# Side-chain changes in a minibinder against a fungal JmjC protein

The target was a JmjC domain-containing protein from the Hypocreaceae, and the sequence used may represent a single domain. The site comprised a short helix, several strands and their neighbouring loops. All structures and effects described here were computed, and none was measured.

Target sequence: MDPFLQWDFPYELIKPSKHGSETVALFLDSLNRQDAIGQELAAALQTTIAEASHKHQFFQLYAPLRLLVRALEFNNAQRIKENPPIQLYIAQSLLPDLPSSLQSDVPAPELIRKVGKGDIYSSSIWLGTEPTYTPLHRDPNPNLFCQLCSSKVVRLLPPDKGLELYNSVQTRLRRLGNSRIRSTEMMEGEEREMLHGAVWGNEPTAADIQEVTLRAGDGLFIPKGWWHSIRSERSDGQLNGSVNWWFR

Starting binder sequence: IDFKNLSIEDPEKIDKFLSNPPLKLKATKDPKEGEFAFEYVQKVIKKQREESGESDDDDDDDDYQ

Predicted structure:
């Protein structure tokens, strides 16, 4: 991927409350000690963190693909030391926005060009460091989700059961707030934690959950309206990559 | 890895079609292996369109019996 190292991507950075500040500081230090390019990356990352509230655990920045490469190198060293990895994720980067040569390397499958209306509504690439996590949600269009490298675990619920679970979380969020909840930033943190517990925890209401593991070369057809949550199978800071197409 | 052609990973599970529409697939180099995947996905999409345009009956649950 050397030709694309300077191409800019939208990143999400997760800074967990327990060890996140230390991990970020170590990553910034590793970048600053490497070279002038590393120092530029560190400055951009520091600016993003400094512009956000001290309490935020989720940060967004636009940076070259090289940032991901340096994160992977850092995470290899962290794994040897048994230290936590830096968590960087390029979530839902639209395929049409990629360089044309990259787009030609991920052509739409014949399956989805023939079914339904033959209409590919949208397509995205998902690249990042493990662990990765996508909260429970549903999409208005069928989804073909394909694993490029490493492994992801997908948990799914039928439309009606997913809605029931989602509504139960919303009801509990209202009770915890002791009023109608109006702050999106506050709700996103608590909603994320409660949804994670409801889907990936030991909840009795999770009895209808289906689980599928996707390894490199595997795909998953998710019908319209089916709820799903996705996380990487491993958490050791290695590269995890997927591509998907929404179609109709 | 090339996802041009996708086949059903576990074809013996296809009998669960109506109860478990999500379908695990795998990349294959043989275009003919994708025939069942196409038919399955087409049936699911067609059934969902019929239900969204025609299904309005919430009392078809048999667990009341």
């Amino acid at each position: 991927m050397d030709p694309f190292l300077q191409w800019d991507f939208p990143y999400e950075l997760i800074k967990p409350s327990k060890h996140g500040s230390e991990t970020v500081a170590l990553f910034l230090d590793s970048l600053n000690r490497q070279d002038a390019i590393g120092q530029e990356l560190a400055a951009a990352l520091q600016t993003t963190i400094a512009e956000a509230s001290h309490k935020h655990q989720f940060f967004q920045l636009y940076a070259p693909l090289r940032l991901l490469v340096r994160a992977l190198e850092f995470n290899n060293a962290q794994r040897i030391k048994e230290n936590p990895p830096i968590q960087l994720y390029i979530a839902q980067s639209l395929l049409p926005d990629l360089p044309s040569s990259l787009q030609s390397d991920v052509p739409a499958p014949e399956l989805i060009r023939k079914v339904g209306k033959g209409d590919i509504y949208s397509s995205s690439i998902w690249l990042g460091t493990e662990p990765t996590y996508t909260p429970l949600h549903r999409d208005p269009n069928p989804n073909l989700f394909c694993q490029l490298c490493s492994s992801k675990v997908v948990r799914l619920l039928p439309p009606d059961k997913g809605l029931e679970l989602y509504n139960s979380v919303q009801t509990r969020l209202r009770r915890l707030g002791n009023s109608r909840i109006r702050s999106t930033e506050m709700m996103e943190g608590e909603e994320r934690e409660m949804l994670h517990g409801a889907v990936w925890g030991n909840e009795p209401t999770a009895a209808d959950i289906q689980e599928v593991t996707l390894r490199a070369g595997d795909g998953l057809f998710i019908p319209k309206g089916w709820w799903h949550s996705i996380r990487s199978e491993r958490s050791d800071g290695q590269l995890n990559g997927s591509v998907n197409w929404w179609f109709r | 890895i090339d996802f041009k052609n996708l086949s059903i990973e576990d074809p013996e599970k296809i009998d669960k079609f109506l109860s478990n529409p999500p379908l695990k697939l795998k990349a294959t180099k043989d275009p003919k292996e994708g025939e069942f995947a196409f038919e399955y996905v087409q049936k699911v999409i067609k059934k969902q369109r019929e239900e969204s345009g025609e299904s309005d009956d919430d009392d078809d649950d048999d667990d009341y019996q």

Binder strand 2 paired with the target backbone at G217, G219 and F221, while binder helix 1 lay against target L111, V115 and F221. Below, positions 1–65 belong to the binder and higher numbers to the target. Each mutant was made from the running best and compared with it.

## The loop beside W226 and the helix face

N5H/S19K/P22V was predicted to improve binding and became the running best. In the loop before strand 2, V22 retained the proline's contacts with target L156 and W226 but lay against L220 instead of P223. N20 also reached W226. H5 and K19 only grazed the target, so repacking of this hydrophobic patch is a plausible cause, although no change was isolated.

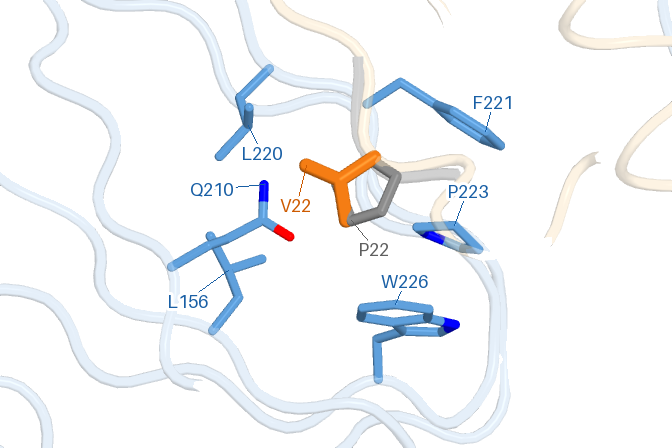
P22V near target L156, L220, P223 and W226, with the old side chain in gray, the new in orange and target residues in blue. These views use one predicted model apiece and draw its polar contacts as dashes; the text goes by what most predictions agree on, which may be fewer bonds.

With F17N/F38E, predicted affinity was higher, and both changes were carried forward. In helix 1, F38 had rested on target L111, K114 and V115. The glutamate gave up V115 but formed a salt bridge with K114, suggesting that an acid suits this partly charged surface. Position 17 had no stable contact in either form, though an indirect contribution remained possible.

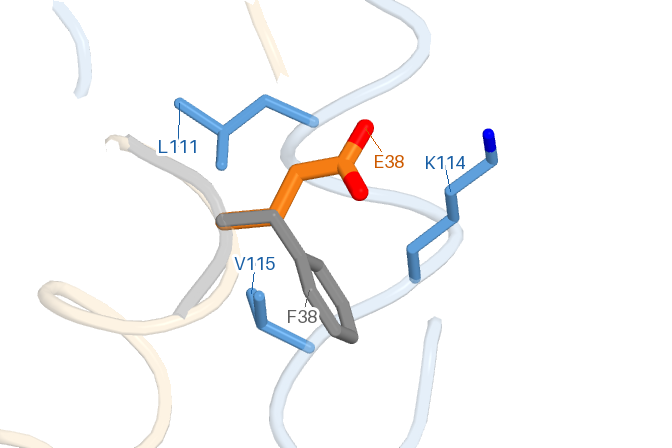
F38E beside target L111, K114 and V115.

P21D/V44I greatly reduced predicted binding. P21 had lain against target P223 and W226, whereas the aspartate reached only W226, placing a charge on a nonpolar surface. In the helix, I44 kept the valine's partners, F221 and P223, but nearby V41 lost F247. Either change could have been responsible.

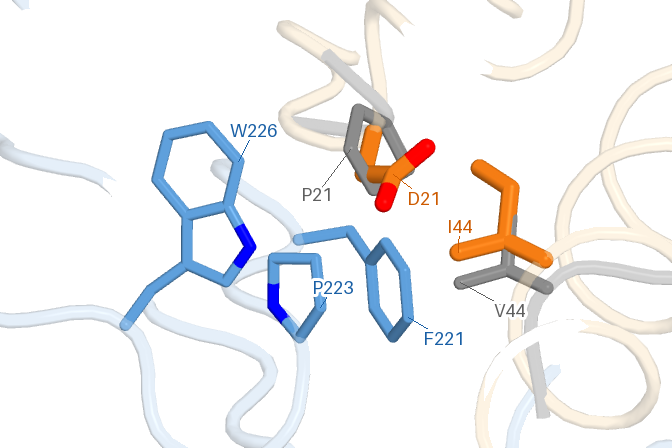
P21D and V44I with target F221, P223 and W226.

Predicted affinity was also much lower for A27I/V44I/R49D. Isoleucine at 27 lost the backbone hydrogen bond to target G217, possibly because its bulk disturbed the end of the paired strand. I44 again kept the same partners. D49 replaced an unfavourable approach to target K117 with a salt bridge to K224, but any benefit was evidently outweighed.

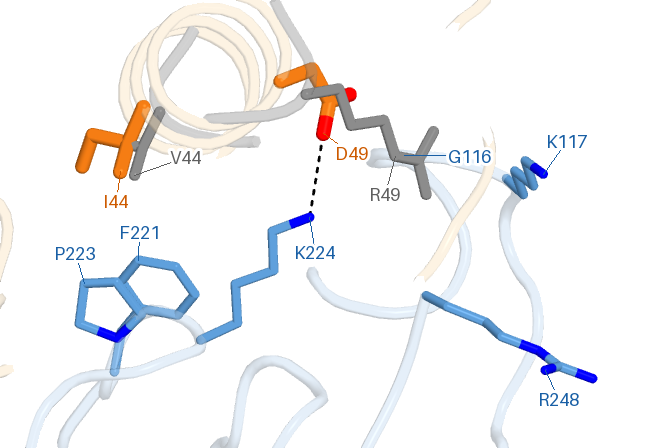
V44I and R49D near target K117, F221, P223 and K224.

K26E/Q48R was predicted to be strongly deleterious. On strand 2, a lysine that had scarcely met the target became an acid close to target D218, where repulsion would be expected. In the helix, R48 preserved the glutamine's hydrogen bond to the K224 backbone but no longer packed against that residue.

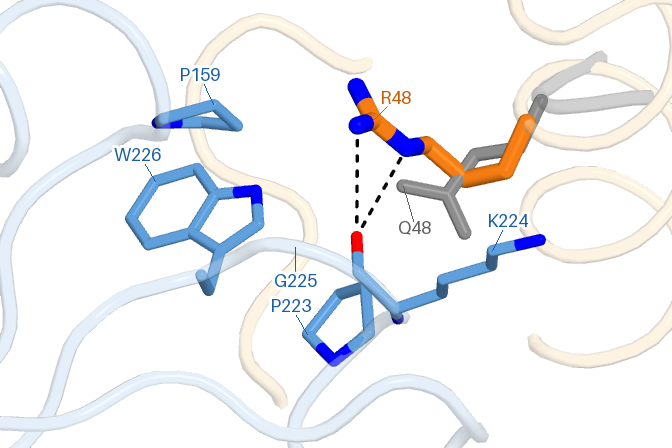
Q48R beside target P223, K224 and W226.

## The N-terminal segment and the hydrophobic contacts

F3L/L6Y left predicted binding essentially unchanged and was not retained. F3, in the N-terminal loop, had occupied a patch formed by target C146, Q147, L148, G217 and V243, which the smaller leucine only brushed. On strand 1, Y6 kept P109 and exchanged L144 for C146, so its ring may have partly replaced the missing phenylalanine.

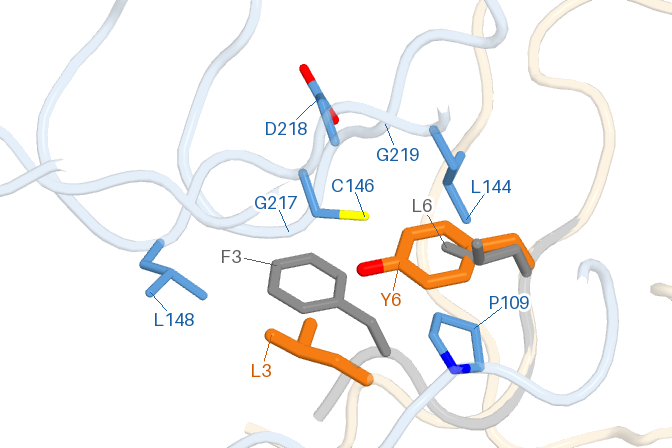
F3L and L6Y among target P109, L144, C146, L148 and G217.

L23F/E38W was predicted to impair binding severely. F23, on strand 2, maintained the leucine's backbone pairing and packing with target F221. W38 regained V115 but removed the salt bridge to K114. Together with the earlier F38E mutant, this suggested that an acid fits position 38 better than an aromatic ring, although crowding by F23 could not be excluded.

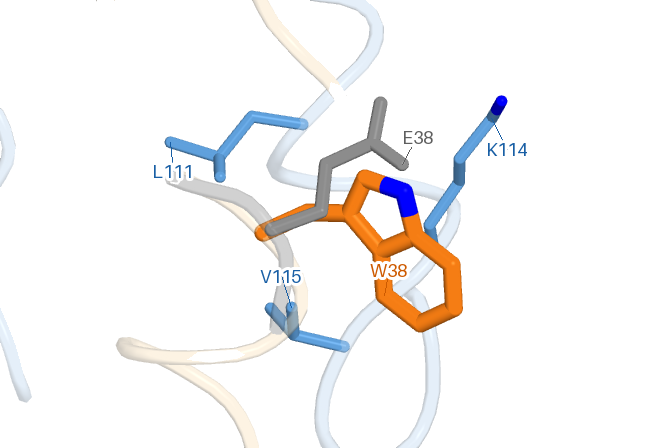
E38W against target L111, K114 and V115.

The single change A37L raised predicted affinity and entered the running best. This helix alanine had hardly reached target L111, whereas leucine packed against it, probably burying more nonpolar surface. Elsewhere, F3 gained W245 and K4 formed a salt bridge with E110, while L6 lost L144 and V44 lost P223.

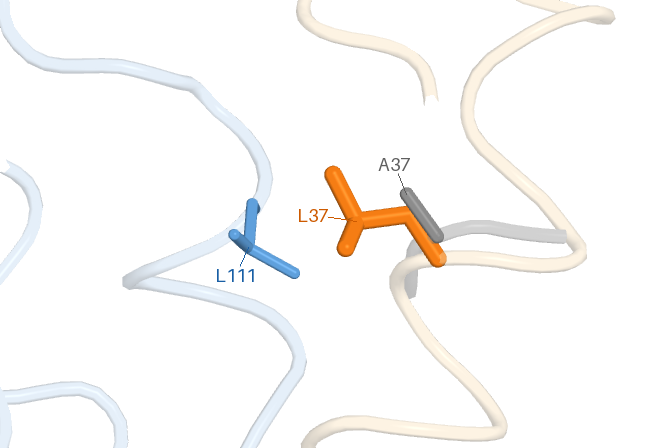
A37L next to target L111.

For F3W/P21F/V44I, predicted binding was sharply reduced. W3 reached target D218 but lost V243 and W245, suggesting that the larger ring sat differently in the patch. F21 kept P223 but left W226, as did its neighbour N20. I44 added P223 to its F221 contact. V44I had now appeared in three strongly deleterious mutants, but never alone.

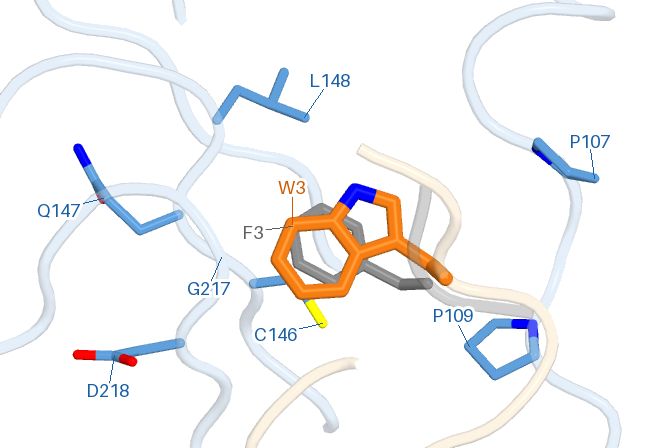
F3W near target C146, Q147, L148, G217 and D218.

## The paired strand and the chain ends

P21K/K24N had a much lower predicted affinity, and its placement on the target was too uncertain to assign contacts. The changes removed the proline beside target P223 and W226 and a strand lysine with several roles. K24 had extended along V212 and L214, hydrogen-bonded to the T213 backbone and formed a salt bridge with D218. A short, neutral asparagine would be unlikely to do all this.

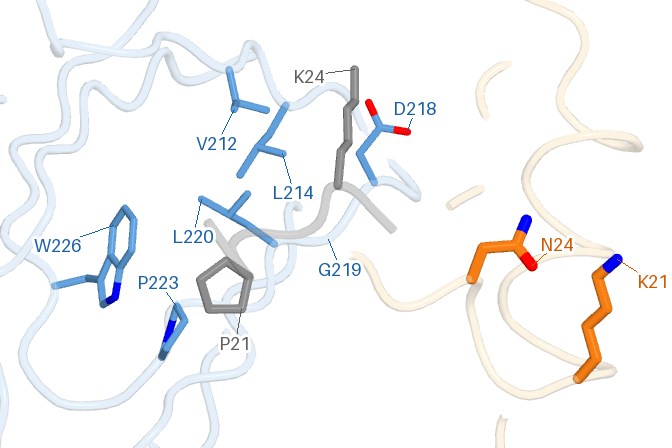
P21K and K24N, laid onto the earlier design's pose, near target V212, L214, D218, P223 and W226.

F3L/D63S was predicted to be highly deleterious. L3 kept target C146 and W245 but lost Q147, L148, G217 and V243, while tail position 63 had no persistent contact before or after. Poorer filling of the patch was the likelier cause. The neutral result for F3L/L6Y may have reflected compensation by Y6, although that mutant had a different background.

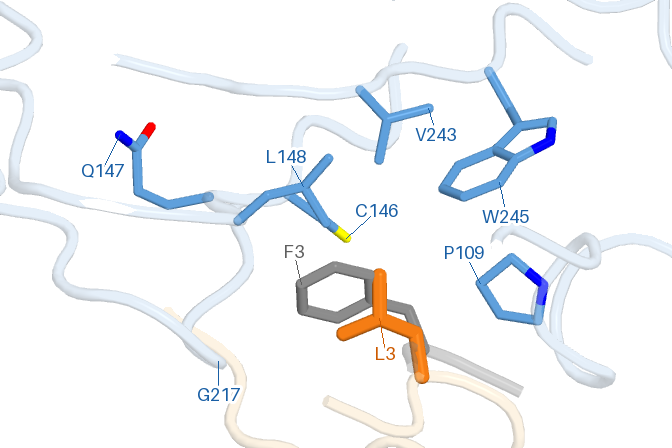
F3L with target C146, L148, G217, V243 and W245.

Predicted binding fell steeply with L25Y/D61Q. Y25 kept the leucine's strand pairing with target G219, reached L144, C146, L220 and F221, and hydrogen-bonded to the F145 and L220 backbones. However, the F3–W245, L23–F221 and E38–K114 side-chain interactions were lost, so the ring may have displaced its neighbours. Tail position 61 had no lasting contact in either form.

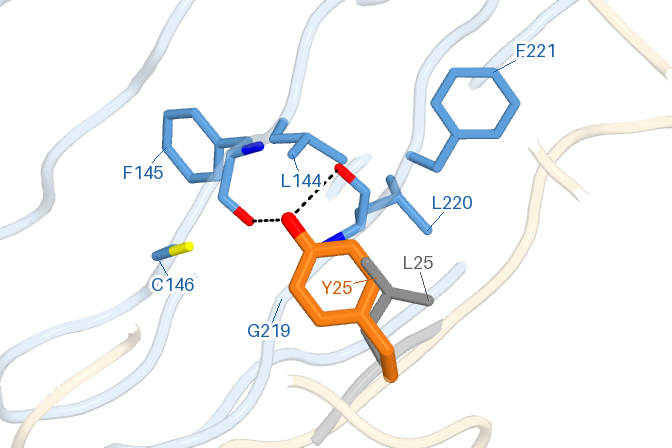
L25Y among target L144, F145, C146, G219, L220 and F221.

K19I/Y64E was predicted to be neutral and was set aside. Like the lysine, I19 only skimmed target W226. In the tail, where Y64 had no stable partner, E64 lay against H137 and E185 and made a backbone hydrogen bond with D139. D63 and Q65 also gained contacts. An acidic, probably mobile tail may gain little by settling beside target acids.

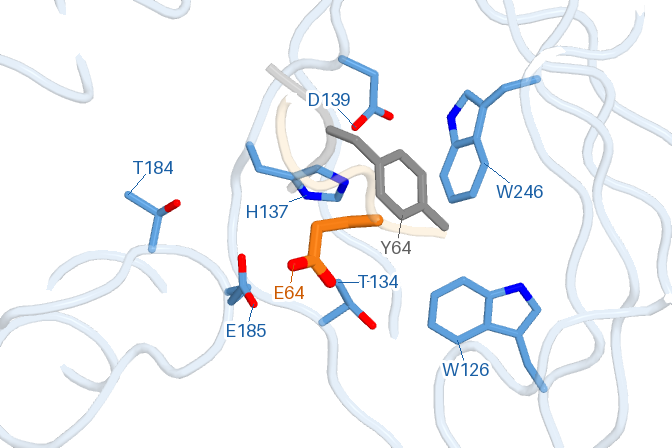
Y64E near target H137, D139 and E185, with the old binder laid onto the new pose.

S7A/G34I improved predicted binding and became the running best. Neither strand position 7 nor helix position 34 contacted the target consistently, before or after, and F3 lost Q147 and W245. The contacts therefore did not explain the gain. Replacing a helical glycine may have stabilised the binder's own fold.

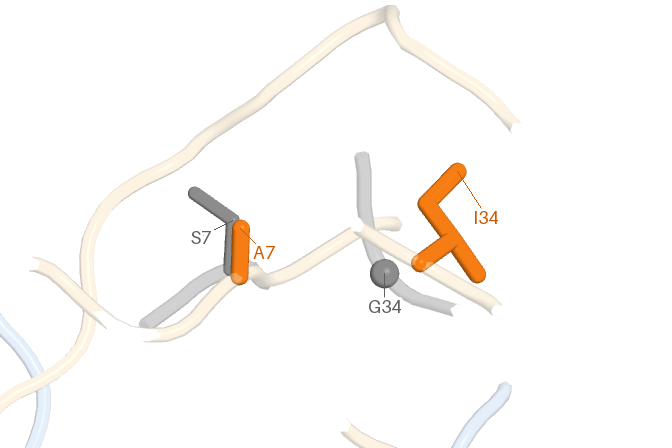
S7A and G34I, with no target residue close enough to be drawn.

With K4V/L23V, predicted affinity stayed about the same, so the running best was kept. In the N-terminal loop, V4 packed against target P107 instead of E110 but preserved the backbone hydrogen bond to E110. V23 retained both pairing and packing with F221. The surviving backbone bonds may explain this tolerance.

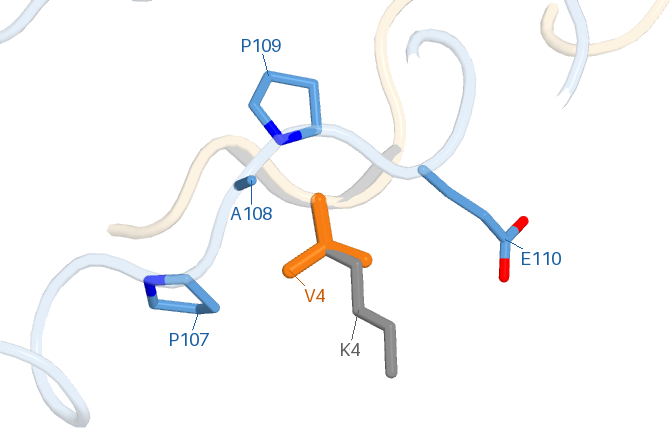
K4V beside target P107, P109 and E110.

L25T/E38S/R49K was predicted to impair binding markedly. T25 kept the strand pairing and added a hydrogen bond to the target G219 backbone, but offered less nonpolar surface than leucine. In the helix, S38 kept K114 but lost L111, and K49 left K117, removing both packing and a like-charge approach. Reduced packing was a plausible cause, though no single change could be blamed.

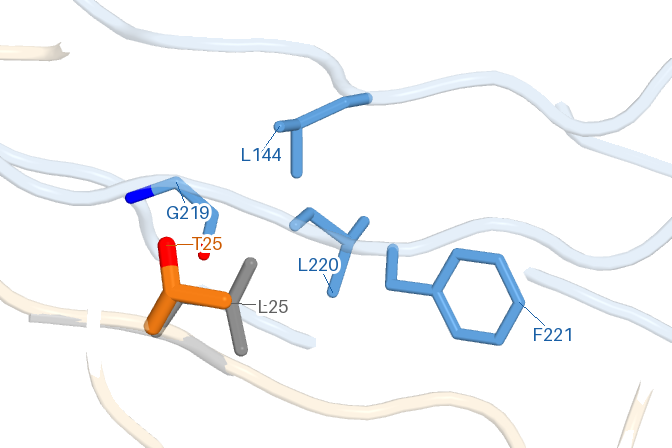
L25T near target L144, G219, L220 and F221.

## The interface as a whole

The best design carried N5H/S7A/F17N/S19K/P22V/G34I/A37L/F38E. Its predicted affinity was far higher than that of the starting binder, and its interface was modelled with confidence.

Final binder sequence: IDFKHLAIEDPEKIDKNLKNPVLKLKATKDPKEIEFLEEYVQKVIKKQREESGESDDDDDDDDYQ

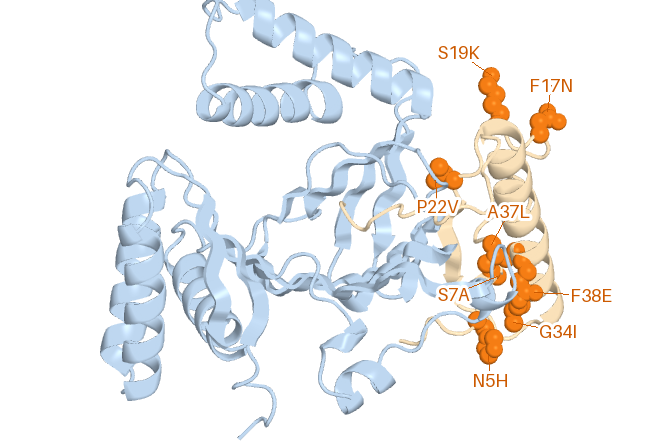
The final complex, with the target in pale blue, the binder in pale orange and side chains differing from the start as orange spheres.

The predictions favoured a binder strand paired with target G219 and F221. Along it, they preferred a modest aliphatic residue at 23, lysine at 24 to span V212 and L214 and meet D218, and leucine at 25. Flanking this strand, they favoured phenylalanine at 3 against target C146, L148 and V243, and proline at 21 with valine at 22 against W226.

On the helix, the clearest preference was for leucine at 37 against target L111, the only change tested alone. Glutamate was favoured at 38 beside K114, although its salt bridge was absent from the final model. V41, Q42, I45 and Q48 held the remaining helix face against target V115, G116, F221 and K224.

With the caution that they came in combinations, the predictions argued against replacing P21, shortening K24, and introducing larger side chains at 3, 23, 25, 27 or 44. They also disfavoured threonine at 25, tryptophan or serine at 38, and an acid at 26 beside target D218. Additional hydrogen bonds or salt bridges brought no net predicted benefit in mutants that also lost established packing or backbone pairing.